Sequence changes in a minibinder against a putative restriction endonuclease domain

The target is a putative restriction endonuclease domain-containing protein from Actinomycetes, and the sequence used here may represent a single domain of it.

Target sequence: MTALPDWMVLSPEGLSAEAYEGLPEDISRRIEIVDGAIVVNAAPRRAHQILGRRLANAIEYVCGDHLAVSTDIDLRLRDIPLLNRRPDIAVYDASLPDEETLRPGHCLMVVEVMSPASVTADQKDKPAEYAAAGIKHYWRVELDDHDHGPAVFRYRLDPTTGLYASAGVDTGKLKVSAPLSLEIDLIELI

The site considered comprises the target's N-terminal segment, a helical stretch around I27, a strand from A37 to N41 with the loop that follows, and a patch around T120. The binder has 65 residues and initially lacks a reliable modelled position on the target.

Starting binder: MTREEKFEEFKEKLYEKFGDDKDEAEELIPIIYYPVLKNRDPSRFNFFFDEDDDRVIIRPKPEEE

The predicted pose of the binder on its target:
């Protein structure tokens, strides 16, 4: 048995990818690494988990053989300092081997499900990180108590600015033709 | 520093960040301290509570701090 990495004492860059990969799964699924800092998130509420699962299933239903959909998967945005996010849903190349960590070059779209209490700092930091990584599509899904179900804010990367530009906001029904042809009655996701 | 002293120092830092809300601080012990930090000196870490997003951010102190 080798000694544990001493990243906490000797590295200003924080937790390394090797140290992260050495964590037990029941720990690593509860954290993200943001420029080496350990970020411990609250456990998602039941409604968040249900919405994420149902939306991922709906997206997968319209994916051809060339795309895969996963929930709660490691997305490695940078190795040093480590930037490792766990988006609620990722849509990516089906050709990615099971053993390989998902990276932006294989990722078509990221979807984040947020409740009203999960507020503004994540709404700015995560989209900026995904855009800087070159991920072309980003959806933010706000979970609420309204009769119409969740709201979906869609964004597309503008290659001239390197920032996301709005591609639409959907309430009641999500109907899109890009990046996938999808139509969902949003109340069915809660 | 003994193992017990390291553990108490970690708890003191958590309580300092969360105030007197012991339940929130106690949730982090099994998630972070025992798997990641128990063999480390807690005084070498900065702890930040992000109340807007209900999360804790843990960062090693800069070497020269």
């Amino acid at each position: 048995m080798t000694a544990l990495p001493d990243w906490m004492v000797l590295s200003p860059e924080g937790l390394s990818a090797e140290a992260y990969e050495g964590l037990p799964e029941d720990i690593s699924r509860r954290i993200e690494i943001v420029d080496g800092a350990i970020v411990v998130n609250a456990a998602p509420r039941r409604a968040h988990q249900i919405l994420g699962r149902r939306l991922a299933n709906a997206i997968e239903y319209v994916c051809g053989d060339h795309l895969a959909v996963s929930t709660d998967i490691d997305l490695r945005l940078r190795d040093i300092p480590l930037l490792n996010r766990r988006p609620d849903i990722a849509v990516y190349d089906a050709s990615l081997p099971d053993e390989e960590t998902l990276r932006p070059g294989h990722c078509l779209m990221v979807v984040e499900v947020m409740s009203p209490a999960s507020v503004t700092a994540d709404q700015k930091d995560k989209p900026a990180e995904y855009a800087a990584a070159g991920i072309k599509h980003y959806w933010r899904v706000e979970l609420d108590d309204h009769d119409h179900g969740p709201a979906v804010f869609r964004y597309r990367l503008d290659p001239t600015t390197g920032l996301y530009a709005s591609a639409g906001v959907d309430t009641g029904k999500l109907k899109v033709s890009a990046p996938l042809s999808l139509e969902i009655d949003l109340i069915e996701l809660i | 520093m003994t193992r017990e002293e390291k553990f108490e120092e970690f708890k003191e830092k958590l309580y300092e960040k969360f105030g007197d809300d012991k339940d929130e601080a106690e949730e982090l012990i099994p998630i972070i301290y025992y798997p990641v930090l128990k063999n480390r000196d807690p005084s070498r870490f900065n702890f930040f509570f992000d109340e807007d997003d209900d999360r804790v951010i843990i960062r090693p102190k800069p070497e020269e701090e």

All structures, and the consequences of every mutation, come from computation rather than measurement. Each design is made from and compared with the best so far, called the template. Mutated positions belong to the binder, and target residues are identified as such.

Design 1. The mutation is E to R at position 27, in the binder's second helix, where no contacts can yet be assigned. Predicted affinity is essentially unchanged. The binder still has no dependable placement, so the charge reversal reveals little, and the starting sequence remains the template.

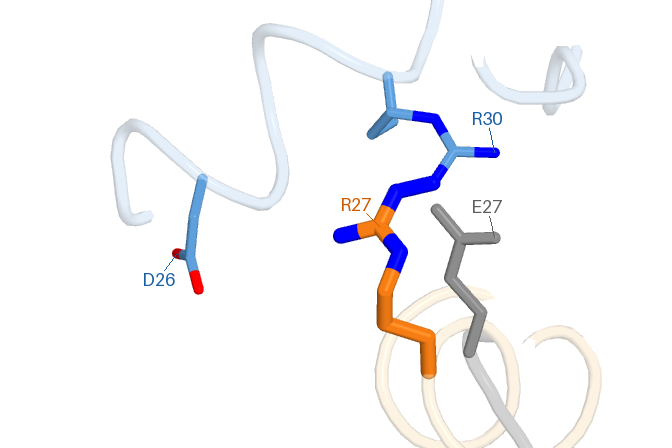
E to R at position 27 near target D26 and R30, with the old binder laid onto the new pose, the old side chain gray, the new one orange and target residues blue. Each close-up shows one of several predicted models, with close polar atoms joined by dashes; the discussion ignores those that don't recur across predictions.

Design 2. In the same helix of the still unplaced binder, the mutation is P to L at position 35. Predicted affinity rises, and this design becomes the template. A defined complex emerges, with L35 against target L23, I27 and I31. Leucine probably suits this hydrophobic patch, and removing proline may also steady the helix.

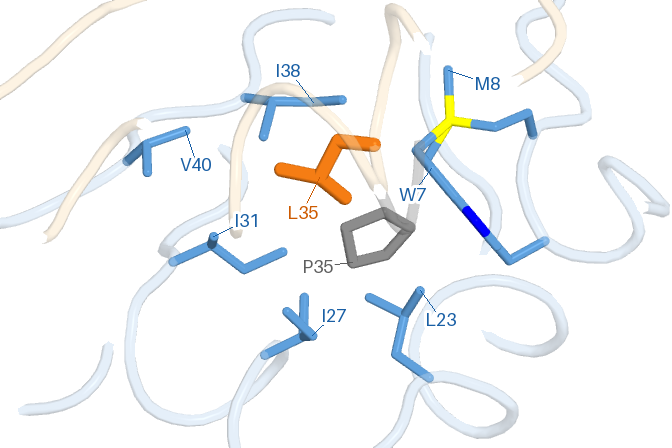
P to L at position 35, with the old binder laid onto the new pose, near target L23, I27, I31 and I38.

Design 3. The mutation is Y to F at position 34, a second-helix residue resting on target P24 and I27. The calculation disfavors it, and the template stands. The binder's placement becomes uncertain. Since only a hydroxyl is removed, that group appears to matter, although the ring's packing contacts do not explain why.

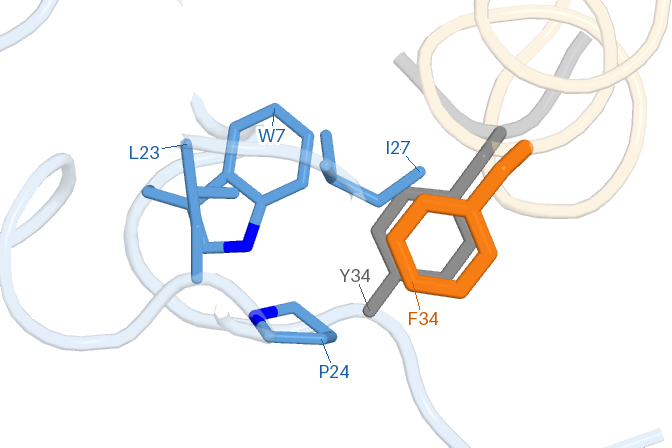
Y to F at position 34, with target W7, L23, P24 and I27.

Design 4. The mutation is D to W at position 54, in the binder's second strand, whose backbone here hydrogen-bonds to that of target A42. Predicted affinity holds level, so the mutation is not retained. W54 keeps the bond, while L35 loses contact with target I31. A main-chain interaction plausibly tolerates very different side chains.

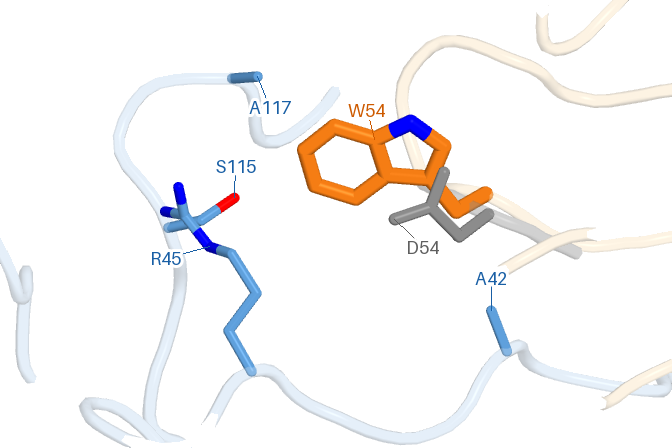
D to W at position 54, with target A42, R45, S115 and A117.

Design 5. Two mutations are combined: L to N at position 28 and I to V at position 58. L28, in the second helix, lies against target V40, N41 and A42, while I58 forms a backbone hydrogen bond with target I38. Predicted affinity falls, and both are discarded. The complex is no longer well defined. Placing a polar amide against a largely nonpolar surface is a likely cause, but the two effects cannot be separated.

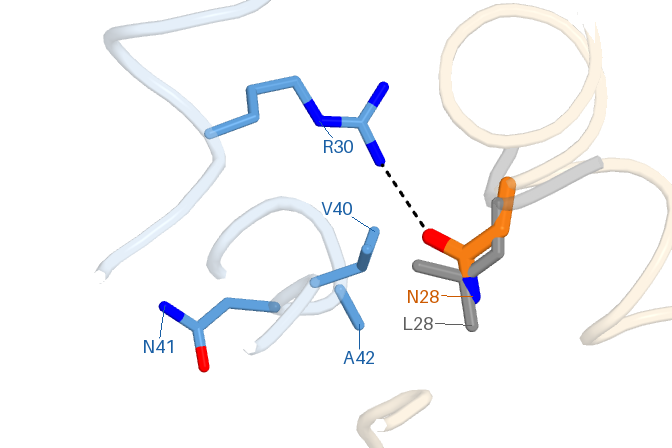
L to N at position 28, with target R30, V40, N41 and A42.

Design 6. The mutation is K to Q at position 38, a loop residue with no persistent target contact. The calculation is indifferent, and lysine stays. Q38 only grazes target M1 and A3. Y34 gains packing and a hydrogen bond at target T2, and L35 exchanges target I31 for L4, apparently without net benefit.

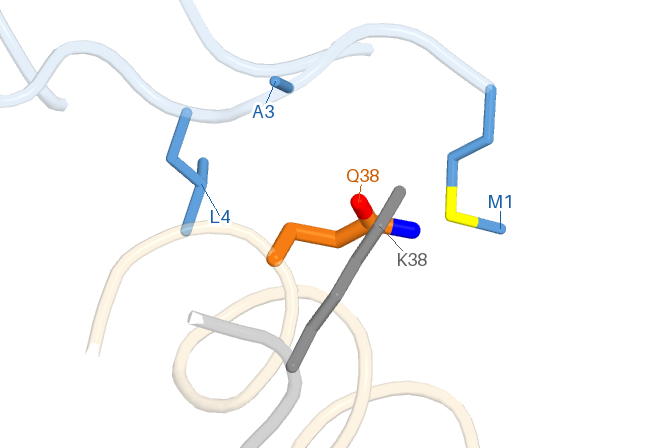
K to Q at position 38, with target M1, A3 and L4.

Design 7. The mutations are E to D at position 24, L to S at position 28 and R to K at position 59. E24 touches target A42 and forms a salt bridge with target R45, L28 covers target V40 to A42, and R59 lies on target A37. The set is disfavored by the calculation and is dropped. No reliable placement survives. A polar residue at position 28 again accompanies a loss, though the shorter reach of D24 or the change at position 59 could also contribute.

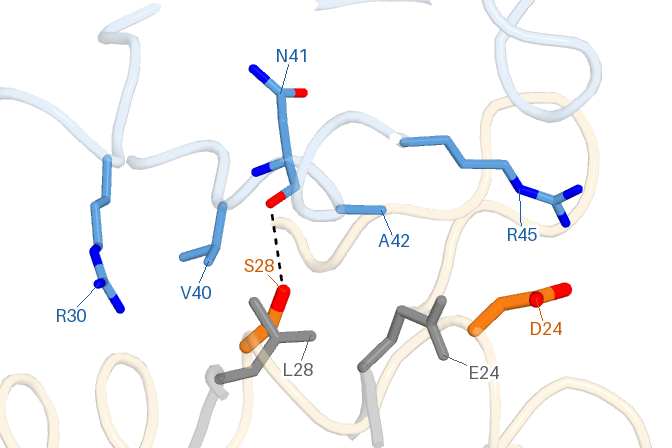
L to S at position 28 and E to D at position 24, with target V40, N41, A42 and R45.

Design 8. The mutation is D to Y at position 50, in the first strand, where aspartate just brushes target V119. Predicted affinity falls, leaving the template in place. The binder cannot be positioned with confidence, an effect that so marginal a contact does not explain.

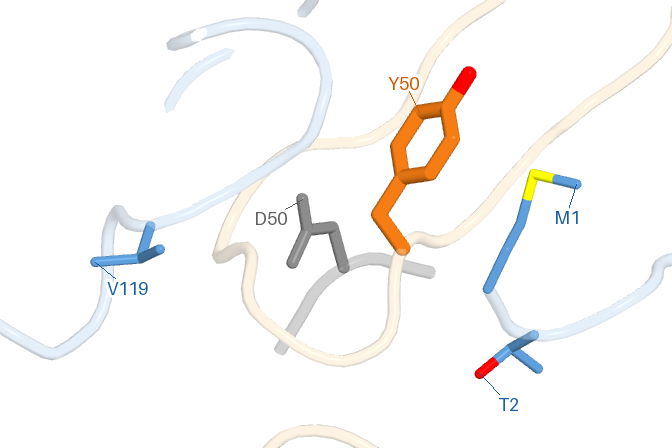
D to Y at position 50, with target M1, T2 and V119.

Design 9. The mutation is D to G at position 54, opposite the backbone of target A42. Predicted affinity hardly moves, and aspartate is kept. As with tryptophan, the backbone bond persists and L35 releases target I31. The similar results for the largest and smallest residues suggest that this side chain contributes little.

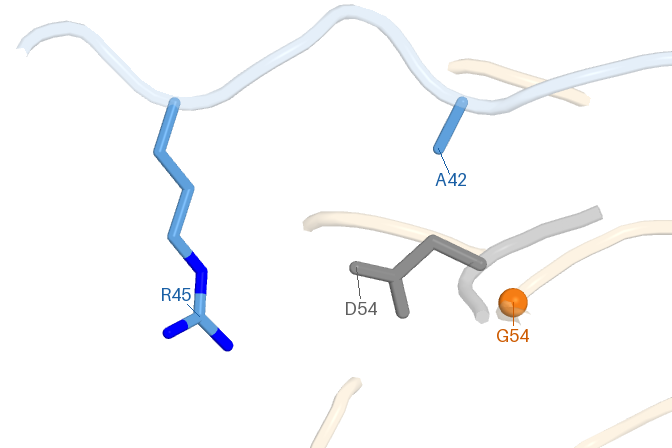
D to G at position 54, with target A42 and R45.

Design 10. The mutation is L to M at position 28, over target V40, N41 and A42. The calculation favors it, making this the new template. M28 touches the same residues, although binder E27 loses a hydrogen bond to the backbone of target A43. A flexible nonpolar chain may fit this surface better than leucine, consistent with the losses in designs carrying polar N or S here.

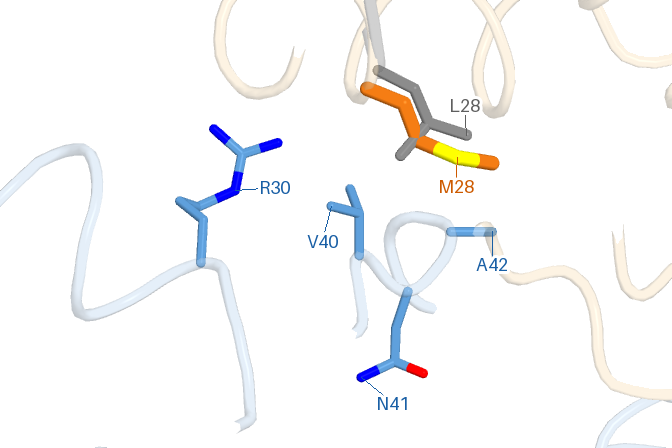
L to M at position 28, with target R30, V40, N41 and A42.

Design 11. The mutation is R to A at position 40, a loop residue that packs against target L4 and hydrogen-bonds to the backbone of target M8. Predicted affinity stays about the same, and arginine remains. The alanine makes only a glancing contact with target P5, so the lost interactions seem to be worth little in this template.

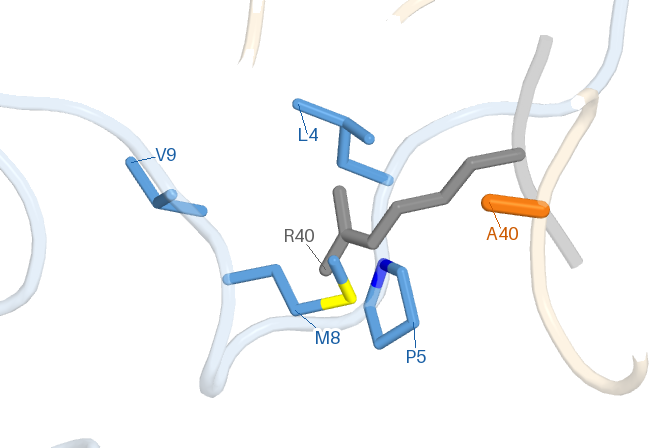
R to A at position 40, with target L4, P5, M8 and V9.

Design 12. The mutations are L to Y at position 37, D to N at position 53 and I to V at position 57. L37, in the second helix, has no lasting target contact, loop residue D53 hydrogen-bonds to the backbone of target V119, and strand residue I57 rests on target V39. Predicted affinity rises, and all three enter the template. Y37 remains off the interface, N53 packs against target T120, and V57 keeps target V39. R55 gains contact with target N41, while E24 leaves target A42. Removing a negative charge near target D122 may help, but no single mutation can be credited.

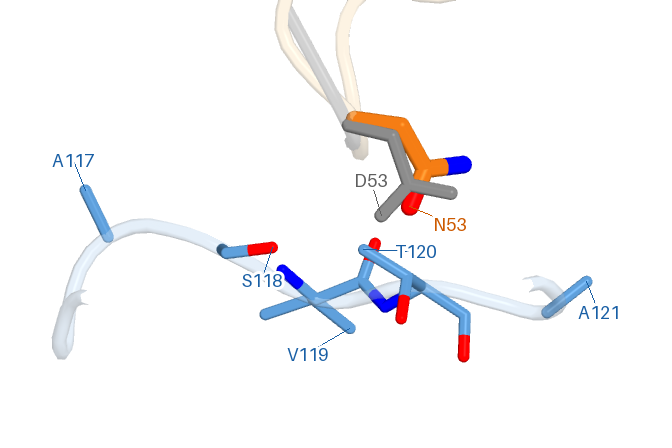
D to N at position 53, with target A117, S118, V119, T120 and A121.

Design 13. The mutation is V to N at position 56, where the second strand pairs with the backbone of target V40. Predicted affinity falls sharply, and valine is retained. The modelled complex loses its definition. Asparagine is a poorer strand former than β-branched valine and may undermine the pairing.

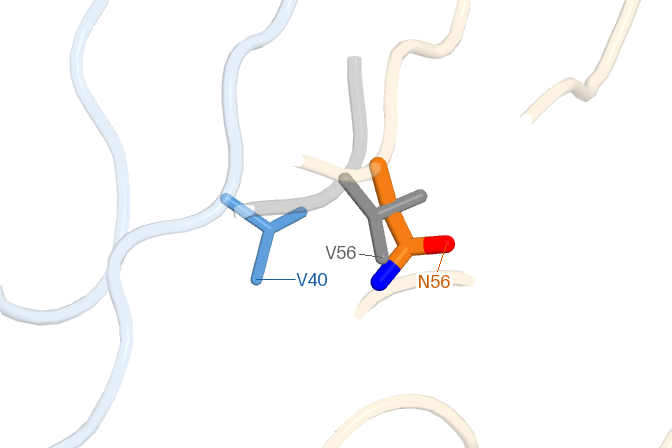
V to N at position 56, with target V40.

Design 14. The mutations are F to V at position 47, a first-strand residue without sustained target contact, and D to G at position 54, backbone-bonded to target A42. The pair is favored by the calculation and is carried forward. V47 stays off the interface and G54 keeps its bond. Elsewhere, Y34 gains target L4, N39 gains target A3, and R44 forms a salt bridge with target D6. Glycine alone was neutral in an earlier template, so an indirect effect of V47 is plausible, but it is not tested separately.

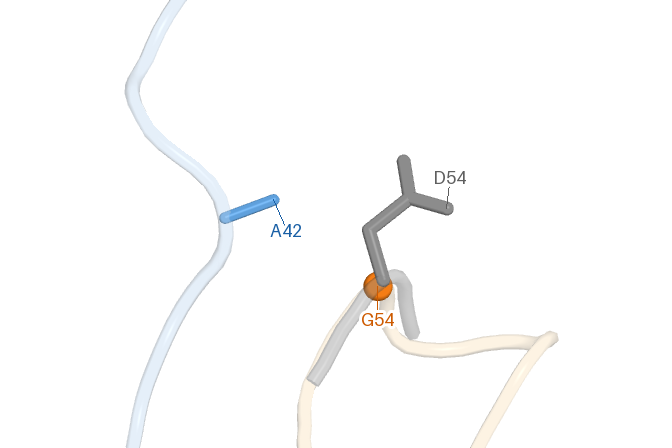
D to G at position 54, with target A42.

Design 15. The mutation is V to S at position 56, the backbone partner of target V40. Predicted affinity falls, and the template is unchanged. The bond survives, but I32, Y34 and K38 lose their packing on target V40, L4 and A3, respectively. Together with the asparagine result, this suggests that valine's nonpolar, branched side chain helps hold the wider interface in position.

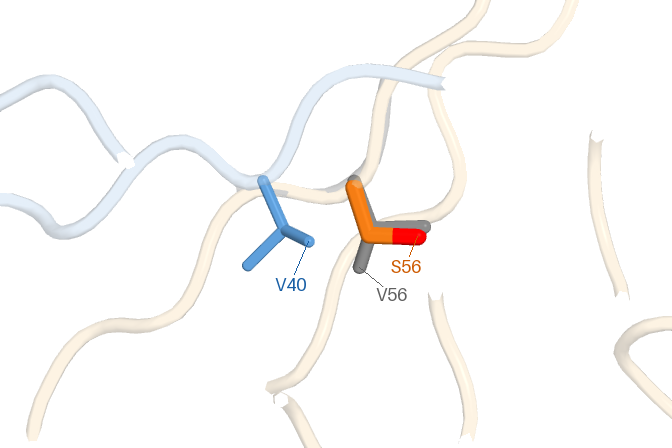
V to S at position 56, with target V40.

Design 16. The mutations are P to S at position 30, Y to W at position 34 and N to I at position 39. P30 makes no consistent target contact, and loop residue N39 touches target A3. Y34 packs against target M1, L4, P24 and I27 and hydrogen-bonds to the backbone of target T2. The calculation strongly disfavors the combination, which is set aside. The binder shifts, with W34 on target L23, P24 and I27, I39 on target M8 and L10, and S30 still uninvolved. Both K38 and position 34 lose their hold on the target's first residues, which may account for the decline, though no mutation is isolated.

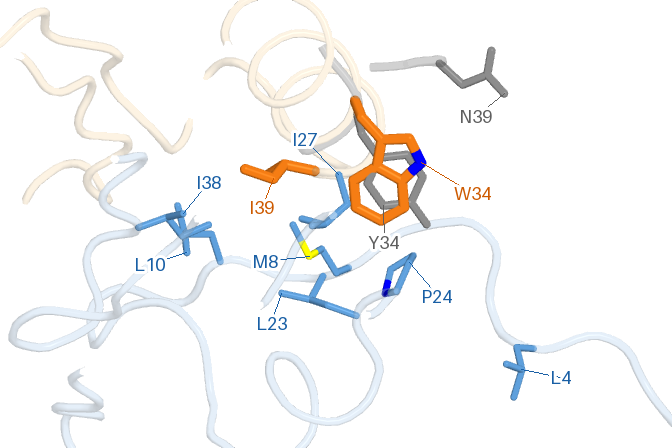
Y to W at position 34 and N to I at position 39, with target L4, M8, L10, L23, P24 and I27.

Design 17. The mutations are Y to Q at position 15, E to A at position 26 and N to I at position 39. The first two are helical positions without stable target contacts, whereas N39 lies against target A3. Predicted affinity falls, and none is adopted. Q15 and A26 remain uninvolved, and I39 again meets target M8 and L10. K38 bonds to the target backbone at D6 and M8, and R3 reaches target W7, but Y34 loses target M1, T2 and L4. Isoleucine may rearrange the target's N-terminal segment unfavorably, although it is never tested alone.

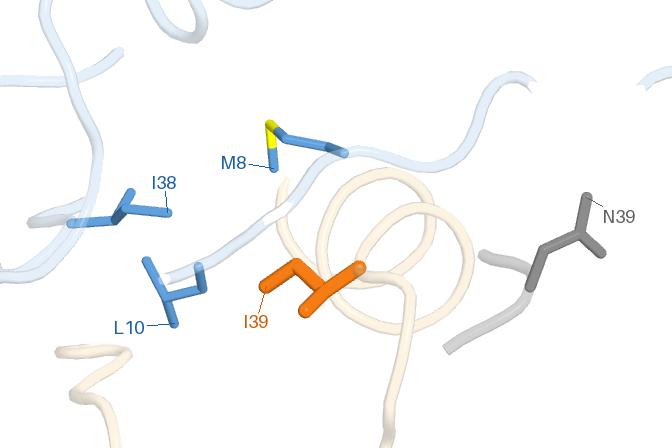
N to I at position 39, with the old binder laid onto the new pose, near target M8, L10 and I38.

Design 14 is the best overall, with a confidently modelled interface and a predicted affinity far above that of the starting binder. It carries M28, L35, Y37, V47, N53, G54 and V57.

Final binder: MTREEKFEEFKEKLYEKFGDDKDEAEEMIPIIYYLVYKNRDPSRFNVFFDEDNGRVVIRPKPEEE

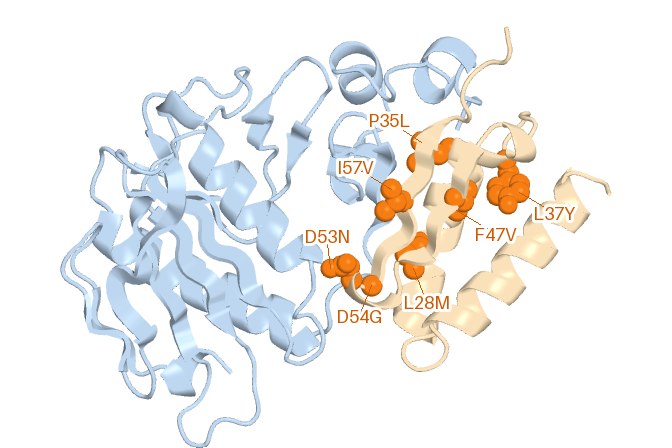
The whole final complex, with the target pale blue, the binder pale orange and the side chains that differ from the start as orange spheres.

The predictions favor a binder that pairs a strand with the target's strand and lays a nonpolar helical face beside it. Binder positions 54, 56 and 58 make backbone hydrogen bonds with target A42, V40 and I38. Position 54 tolerates very different side chains, whereas position 56 favors valine over small polar residues. On the helix, methionine at position 28 covers target V40 to A42, leucine at position 35 meets target I27 and I38, and I31 and I32 complete the face. Tyrosine is preferred at position 34, where it bridges the target's N-terminus and its P24 and I27.

Modelled salt bridges border this core: binder D21 and E24 with target R45, E27 with target R30, R40 and R44 with target D6, and R55 with target D122. Their individual value is less certain, since R40 could be removed from an earlier template at little predicted cost. The calculations argue against proline at position 35, phenylalanine at 34, tyrosine at 50, and asparagine or serine at 56. Polar residues at 28, tryptophan at 34 and isoleucine at 39 also appear in disfavored designs, though only alongside other mutations.